# Varying an antibody Fv against a Jeotgalibacillus glutaredoxin family protein

The target was a glutaredoxin family protein from Jeotgalibacillus. Its site combined a helical patch with strands and their connecting loop.

Target sequence: MKLTLYTRPTCSDCQQAKKYLKEESIPYTEIDLSNQPDKEGELRAVTGTGIVPAFVFSKQLFFGIKVKRDVYIGFERNEAAVRKLSQAIKSG

Starting Fv: VH: QVQLVESGGGVVQPGRSLRLSCAASGFTFSVYNMHWVRQTTGKGLEWVAIINYDGNSQYYADSVKGRLTISRDNSKNTLYLQMNSLRVEDTALYYCARAFFEPNSDFMYLDIWGQGTMVTVSS VL: DIQMTQSPSTLSASVGDRVTITCRASQSINDELAWYQQKPGKAPNLLIYKASTLQSGVPSRFSGSGSGTEFTLTISSLQPDDFATYYCQQDYRPHTFGQGTRVEIK

The two are predicted to dock like this:
Amino acid sequence: MKLTLYTRPTCSDCQQAKKYLKEESIPYTEIDLSNQPDKEGELRAVTGTGIVPAFVFSKQLFFGIKVKRDVYIGFERNEAAVRKLSQAIKSG
Amino acid sequence: QVQLVESGGGVVQPGRSLRLSCAASGFTFSVYNMHWVRQTTGKGLEWVAIINYDGNSQYYADSVKGRLTISRDNSKNTLYLQMNSLRVEDTALYYCARAFFEPNSDFMYLDIWGQGTMVTVSS
Amino acid sequence: DIQMTQSPSTLSASVGDRVTITCRASQSINDELAWYQQKPGKAPNLLIYKASTLQSGVPSRFSGSGSGTEFTLTISSLQPDDFATYYCQQDYRPHTFGQGTRVEIK
């Protein structure tokens, strides 16, 4: 399972998200949306919205051709779920 | 506007090769799994191949395994089907199709289709 | 492979009729079934996914039901735009389509 985090430089909830992930040594890919129109399109395609921070937990199934994406918008509002899934990445 | 446009079809003899292309526009191609599906009057719709969004995994119908190869170039928003050792039974209209997704689901239902490119294999 | 068998192969109906098409899987596929509509000379369109969920923009006269091995597409009151061929497709183990059901004018 992999974590992708979409962020903006002016987003305080994004800073809290990155702080948590760094402190807990959670492996993740950050996509900073500043001045990246193609990445804005990606965010909207994957999450359905332009709101950050967006947590995308991706799991590949069936020889890697099926993909399951669990999406959480906002760190503070989804903290329990994000913490649970992030710790599952470390253990597994 | 979301669009898929297939090309590269034609009339060829058995044993020859063709390369089909599918140009994608109006959506973020690199996050979608992509499919080839073919159609004949006798068999209707027949799934051919799947490639995952990053291009690292592929899966084929048994009838085409070893002869057809699916690939993609995300920098060019293009899906490909390399068709080798063509047989008469490969004669079909070939569609490319996009699998949409929803949160917390792994399904691959095909929400966007091209109009198809015709491949005819005959002596 | 999971085989998908549709019935009938061809169906003749009039505008306003209730139309029912069935799809049987050779093994349980839970709810992992889609229905597609295809008009002559055009690409297929997704109508229903997860057995019963209507795709956005699909008229409410279309409905899907079933789970396991038996699935039904229903058109409650057939319209002129509904004369087409309908395919089911299982997504449990990618992928197989039914052989199609052509709905024709009576």

The Fv initially covered helix residues G41 to V46 and the stretch from L61 to R69. Antibody residues carry H: or L: and are numbered sequentially along each chain; target residues have no prefix. All structures and changes in binding were computed, not measured. Each variant was built on the template, the best design up to that point.

## 1. H:Y53W, H:Y59F, H:F101W

With H:Y53W, H:Y59F and H:F101W, predicted affinity was far lower. In the template, H:Y53 lay against V67, H:Y59 against F62 and I65, and H:F101 against A45, V46 and R69. The tryptophans may have been too bulky, but the variant could not be placed reliably.

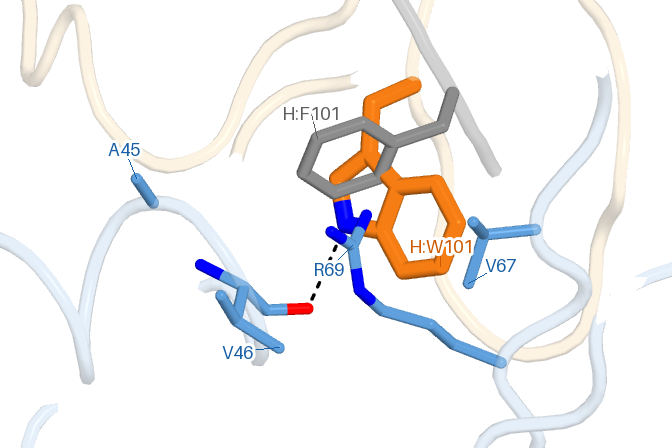
H:F101W near A45, V46 and R69, with the old side chain gray, the new one orange and target residues blue. The close-ups each come from a single predicted structure, whose polar contacts are dashed; the text goes by what most predictions agree on, which may be fewer bonds.

## 2. H:N52S, L:Y92D

The H:N52S and L:Y92D variant was predicted to bind far more weakly. H:N52 had hydrogen-bonded to the G64 backbone, while L:Y92 only grazed K66. Without a dependable model, the shortened side chain and added charge could not be judged separately.

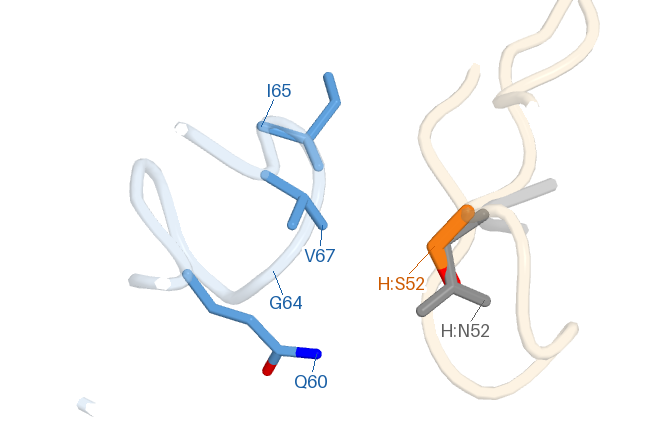
H:N52S beside G64, I65 and V67.

## 3. H:D106E, H:M108L

Pairing H:D106E with H:M108L left predicted affinity much lower. These CDR-H3 positions had rested on the target, H:D106 on L61 and K68, and H:M108 on K66. Both mutations were conservative, and the uncertain structure offered no explanation.

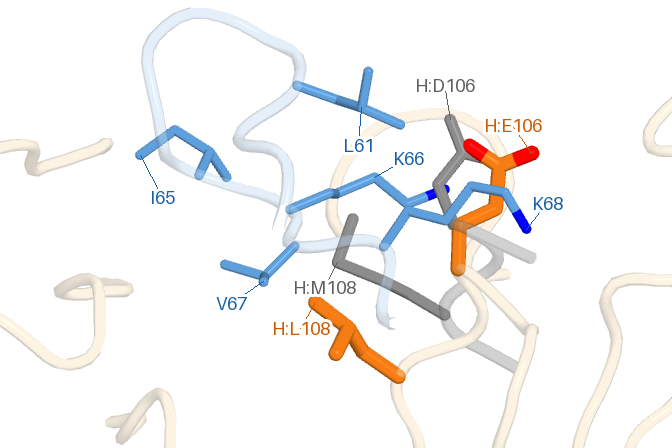
H:D106E and H:M108L with L61, K66 and K68.

## 4. H:Y32M, H:N52K

H:Y32M with H:N52K gave far lower predicted affinity. H:Y32 had brushed A45, and H:N52 had bonded to the G64 backbone. A long, positive lysine may have suited this already basic stretch poorly, though no clear binding geometry emerged.

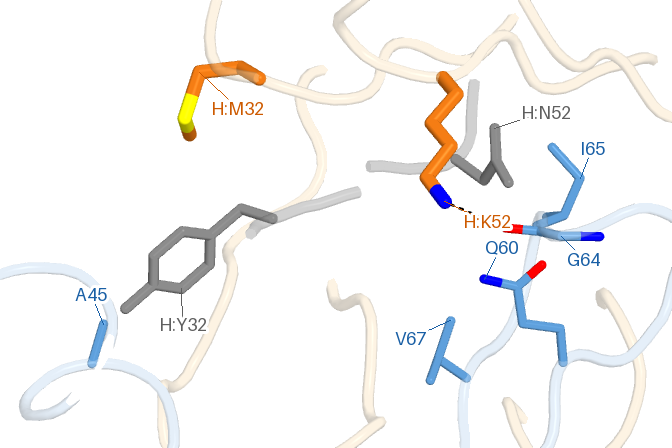
H:N52K and H:Y32M with A45, G64 and V67.

## 5. H:T28V, H:D106E

After H:T28V and H:D106E, predicted affinity was essentially unchanged. In CDR-H1, valine gave up threonine's hydrogen bond to the G41 backbone but packed against G41, E42 and A45. H:E106 only skimmed L61 and K68, where aspartate had packed, and H:N52 lost its bond to G64. Gains and losses may have cancelled. The starting Fv remained the template.

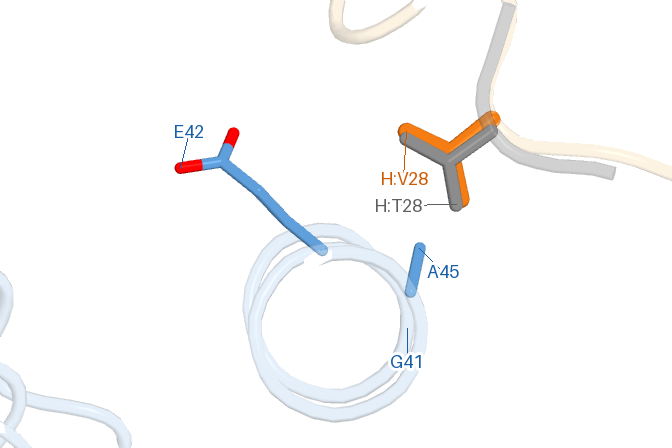
H:T28V against G41, E42 and A45.

## 6. H:T28V, H:N56D, H:M108L

Carrying H:T28V, H:N56D and H:M108L, the Fv was predicted to bind more tightly and became the template. In CDR-H2, H:N56 had lacked a lasting contact, whereas aspartate formed a salt bridge with K2. H:V28 again covered the helix, and H:L108 kept methionine's contact with K66.

Elsewhere, H:S30 gained a hydrogen bond to E42, H:Y53 gained one to S58, and H:V31 reached A45. H:N33 and H:N52 lost their bonds to the target backbone, and H:I50 left I65. The new charge pair was a plausible contributor, but was not tested alone.

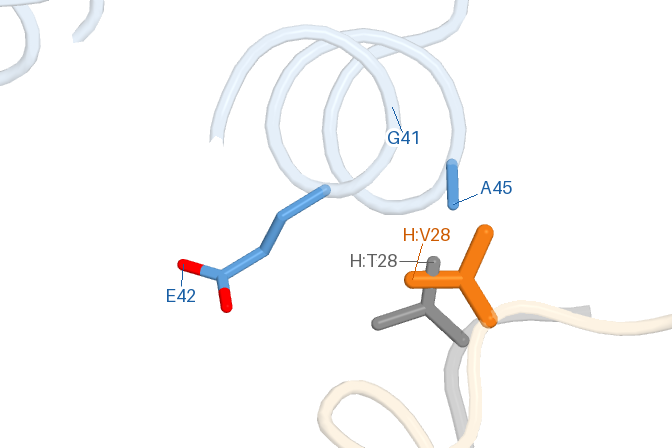
H:T28V alongside G41, E42 and A45.

## 7. H:F100K, H:F107I, H:L108N

H:F100K, H:F107I and H:L108N led to higher predicted affinity, and all were carried forward. Positions H:100 and H:107 did not steadily engage the target before or after, and H:N108 merely grazed I65 and K66 where leucine had packed against K66. H:N52 and H:Y53 settled onto V67, while H:S57 lost a bond to Q60 and H:Y59 released G64. These contacts did not explain the gain; an effect on CDR-H3 shape was one possibility.

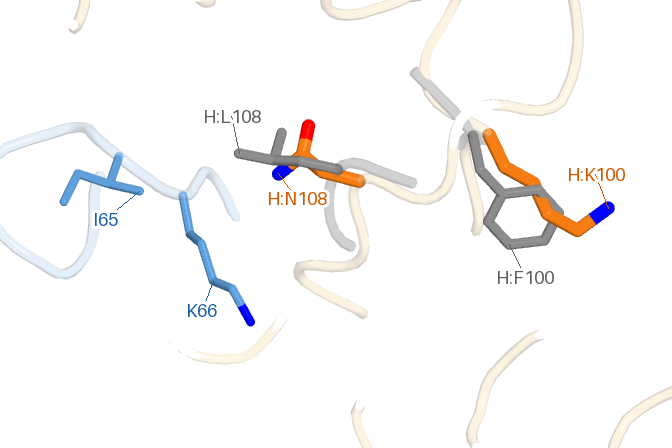
H:L108N and H:F100K, shown with I65 and K66.

## 8. H:V28T, H:Y53D, H:N104Y

The combination of H:V28T, H:Y53D and H:N104Y was predicted to bind much more weakly, with no trustworthy structure. H:Y53 had bonded to S58 and lain across V67 and R69, packing that a small, charged aspartate would hardly reproduce. H:N104 had paired backbone to backbone with R69 and bonded to the V71 backbone. Threonine at H:28 had been accommodated originally, making it a less likely cause.

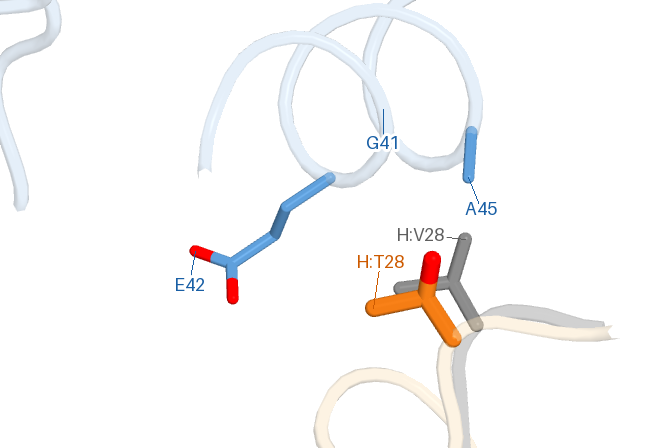
H:V28T near G41, E42 and A45, with the variant laid onto the template's pose.

## 9. H:N52V, H:Y59P

With H:N52V and H:Y59P in CDR-H2, predicted affinity was higher, and this variant became the template. The partners stayed the same: V67 for H:52 and I65 for H:59. Valine may have matched nonpolar V67 better than an amide did, and proline may have restrained the backbone, but their effects were not separated.

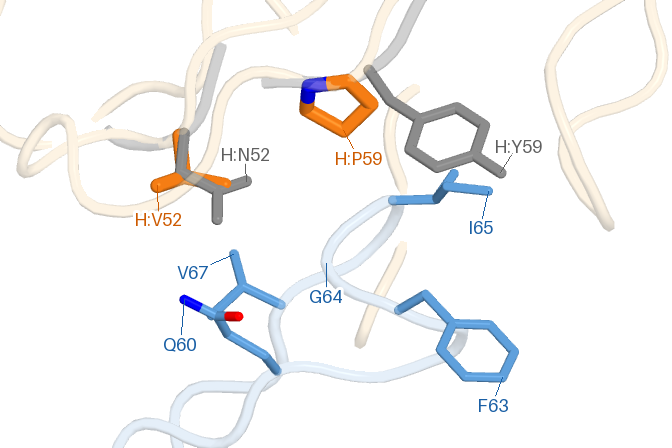
H:N52V and H:Y59P with G64, I65 and V67.

## 10. H:N33Y, H:F101Q

Introducing H:N33Y and H:F101Q lowered predicted affinity sharply. H:N33 had made only glancing contact with V67 and R69, while H:F101 had covered V46 and R69. The new arrangement was unresolved, but tyrosine could have crowded the interface, and glutamine offered less nonpolar surface.

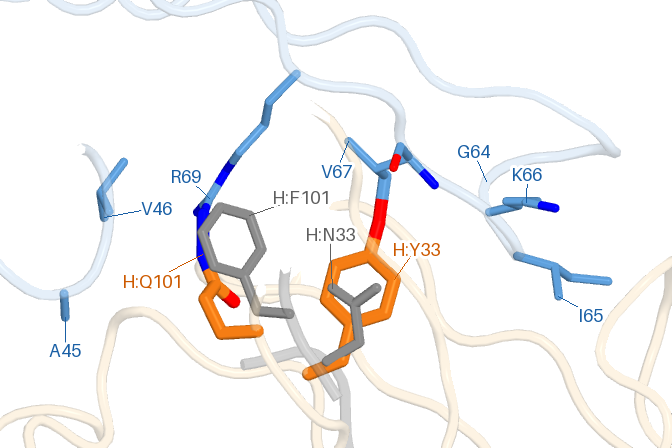
H:F101Q and H:N33Y with V46, V67 and R69.

## 11. H:V31I, H:F101H, L:E32I

The variant bearing H:V31I, H:F101H and L:E32I was predicted to bind far more weakly. H:I31 kept valine's contacts, and H:H101 still packed against V46 and R69 while adding hydrogen bonds to both. L:I32, however, could not replace glutamate's salt bridge to K66. The H:D106 bridge to K66 and the H:S30 bond to E42 also disappeared. Poorer charge pairing around K66 was a likely cause, despite a new backbone bond from L:Y92 to that lysine.

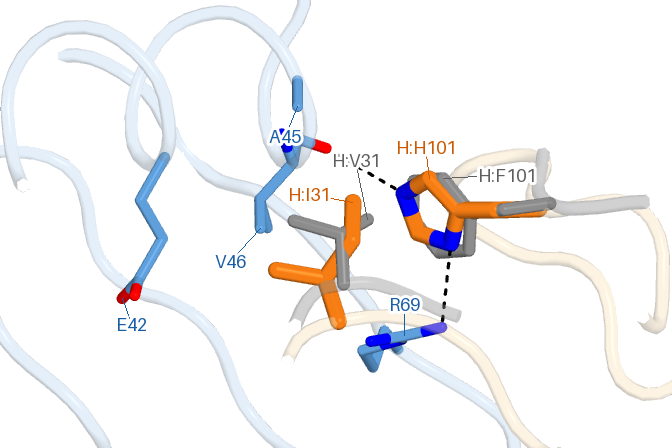
H:V31I and H:F101H with E42, A45, V46 and R69.

## 12. H:Y53G, H:N104K

For H:Y53G plus H:N104K, predicted affinity was much lower and the binding mode uncertain. Glycine removed the ring that had rested on V67 and R69. Lysine replaced the amide that had bonded to the V71 backbone, and may have been repelled by K68 and R69.

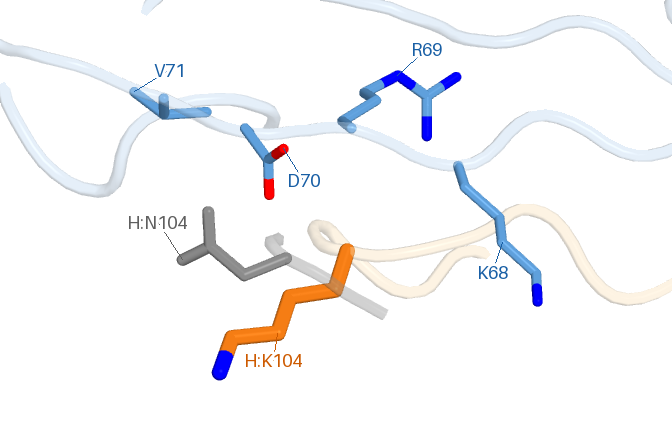
H:N104K beside K68, R69, D70 and V71.

## 13. H:P59Y, L:R93K

The reversion H:P59Y, together with L:R93K, was predicted to bind more weakly. Tyrosine kept the I65 contact and added packing and a hydrogen bond at G64, while L:K93 lay against F62 as arginine had. H:S57 switched its bond from the G64 backbone to Q60, and H:D106 lost its salt bridge to K66. These indirect changes may have outweighed tyrosine's added contacts.

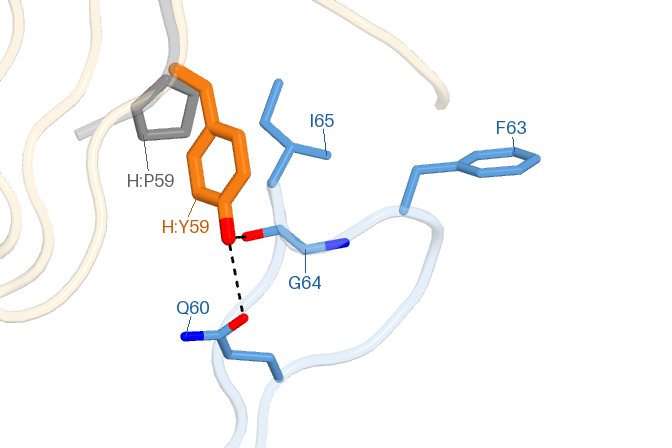
H:P59Y near Q60, G64 and I65.

## 14. H:D54E, H:S57Q, H:N104Q

H:D54E, H:S57Q and H:N104Q gave far lower predicted affinity. In the template, H:D54 formed a salt bridge with K2, and H:S57 and H:N104 bonded to the target backbone. Each mutation lengthened a side chain, perhaps spoiling the spacing of these bonds, although the model was too uncertain to tell.

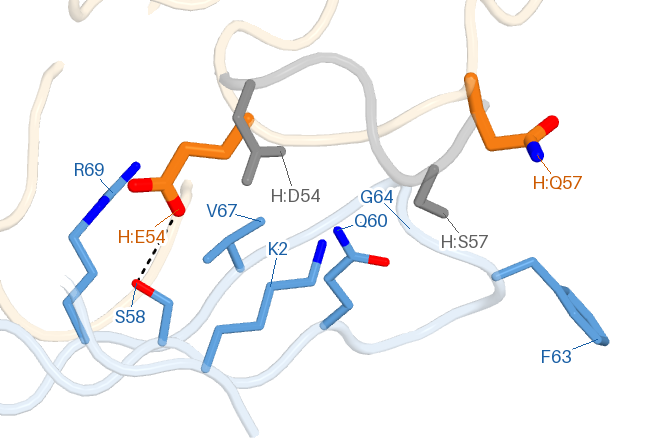
H:D54E and H:S57Q with K2, Q60 and G64.

## 15. H:D106Y, L:Y92F, L:P94A

H:D106Y, L:Y92F and L:P94A left predicted affinity about level and were not kept. Tyrosine traded aspartate's salt bridge for broader packing over L61, K66, V67 and K68. L:F92 remained marginal, and L:A94 touched I65 as proline had. L:D91 also lost its bridge to K66, but added packing, including H:I50 on I65, may have compensated.

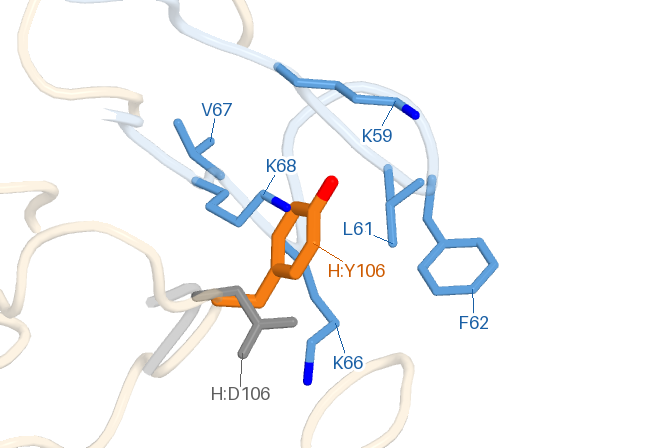
H:D106Y among L61, K66, V67 and K68.

## 16. H:Y53D, H:S57K, H:P103L

With H:Y53D, H:S57K and H:P103L, the Fv was predicted to bind much more weakly and could not be positioned with confidence. It lacked the ring on V67 and R69, the small serine at G64 and the proline against V71. Any of these losses could have mattered.

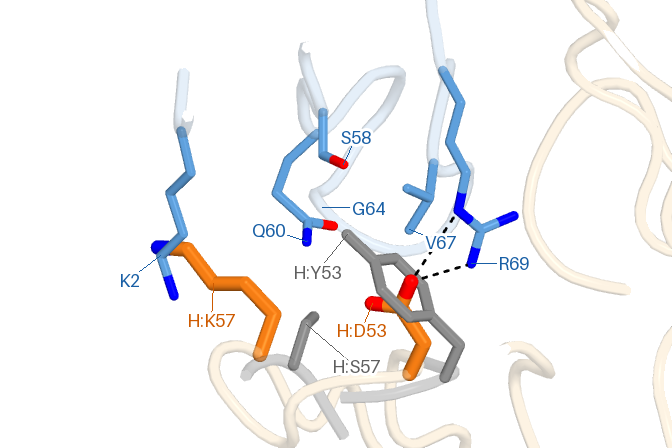
H:Y53D and H:S57K with S58, G64, V67 and R69.

## 17. H:Y53D, H:P59Y, L:Y92D

Combining H:Y53D, H:P59Y and L:Y92D made predicted affinity far lower. H:P59 had contacted I65, and L:Y92 had only brushed F62 and K66. The new contacts could not be established, but loss of the well-engaged H:Y53 was again a suspect.

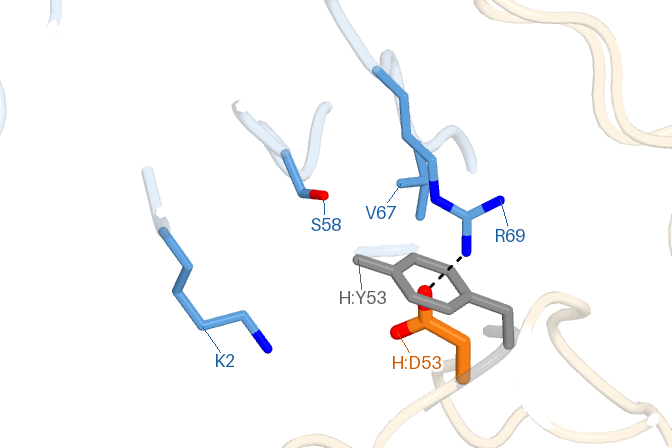
H:Y53D near K2, S58, V67 and R69.

## 18. H:Y53D, H:N104T, H:N108S

The H:Y53D, H:N104T and H:N108S variant was predicted to bind far more weakly, without a well-defined complex. H:N108 had scarcely reached I65 and K66, so replacing H:Y53 and H:N104, both partners of R69, seemed the likelier cause.

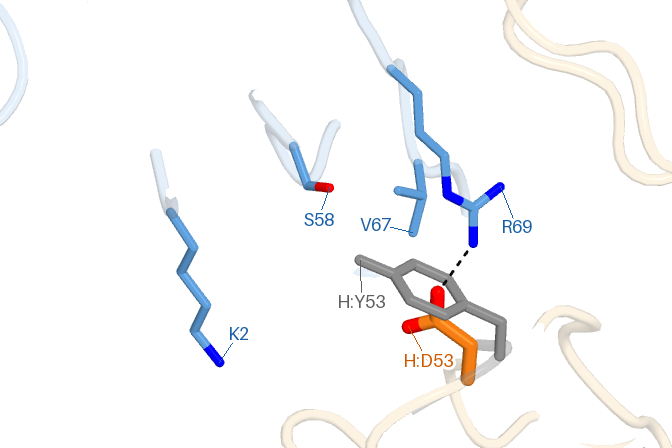
H:Y53D shown with S58, V67 and R69.

## The best design and what the predictions favored

Variant 9 was the best overall, with far higher predicted affinity than the starting Fv. It carried H:T28V, H:N52V, H:N56D, H:Y59P, H:F100K, H:F107I and H:M108N.

Final Fv: VH: QVQLVESGGGVVQPGRSLRLSCAASGFVFSVYNMHWVRQTTGKGLEWVAIIVYDGDSQPYADSVKGRLTISRDNSKNTLYLQMNSLRVEDTALYYCARAKFEPNSDINYLDIWGQGTMVTVSS VL: DIQMTQSPSTLSASVGDRVTITCRASQSINDELAWYQQKPGKAPNLLIYKASTLQSGVPSRFSGSGSGTEFTLTISSLQPDDFATYYCQQDYRPHTFGQGTRVEIK

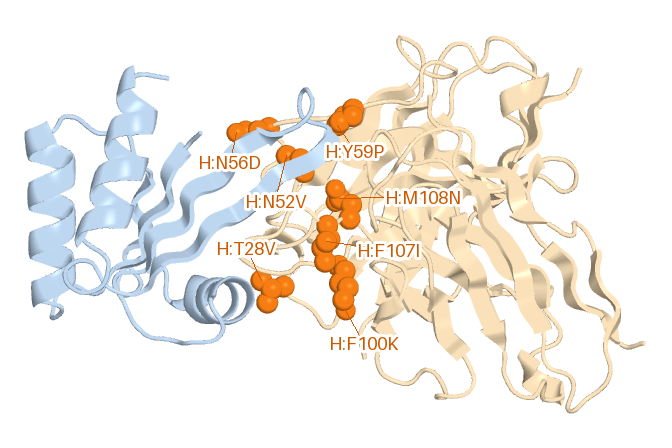
The whole final complex, with the target pale blue, the Fv pale orange and side chains that differ from the start as orange spheres.

The predictions favored acidic side chains facing the target's lysines: H:D54 and H:D56 at K2, and H:D106, L:E32 and L:D91 at K66, although H:106 also tolerated tyrosine. They favored compact nonpolar residues on the hydrophobic patches, with H:V28 and H:V31 on the helix, H:V52 on V67 and H:P59 on I65. Around R69, they favored aromatic H:Y53 and H:F101, while short polar H:N104 and H:S57 bonded to the target backbone.

The changes to avoid were replacing H:Y53, H:F101 or H:N104, lengthening H:S57, and removing the charge of L:E32. Each was accompanied by much lower predicted affinity whenever tried, though always alongside other mutations, so their individual costs remained inferences.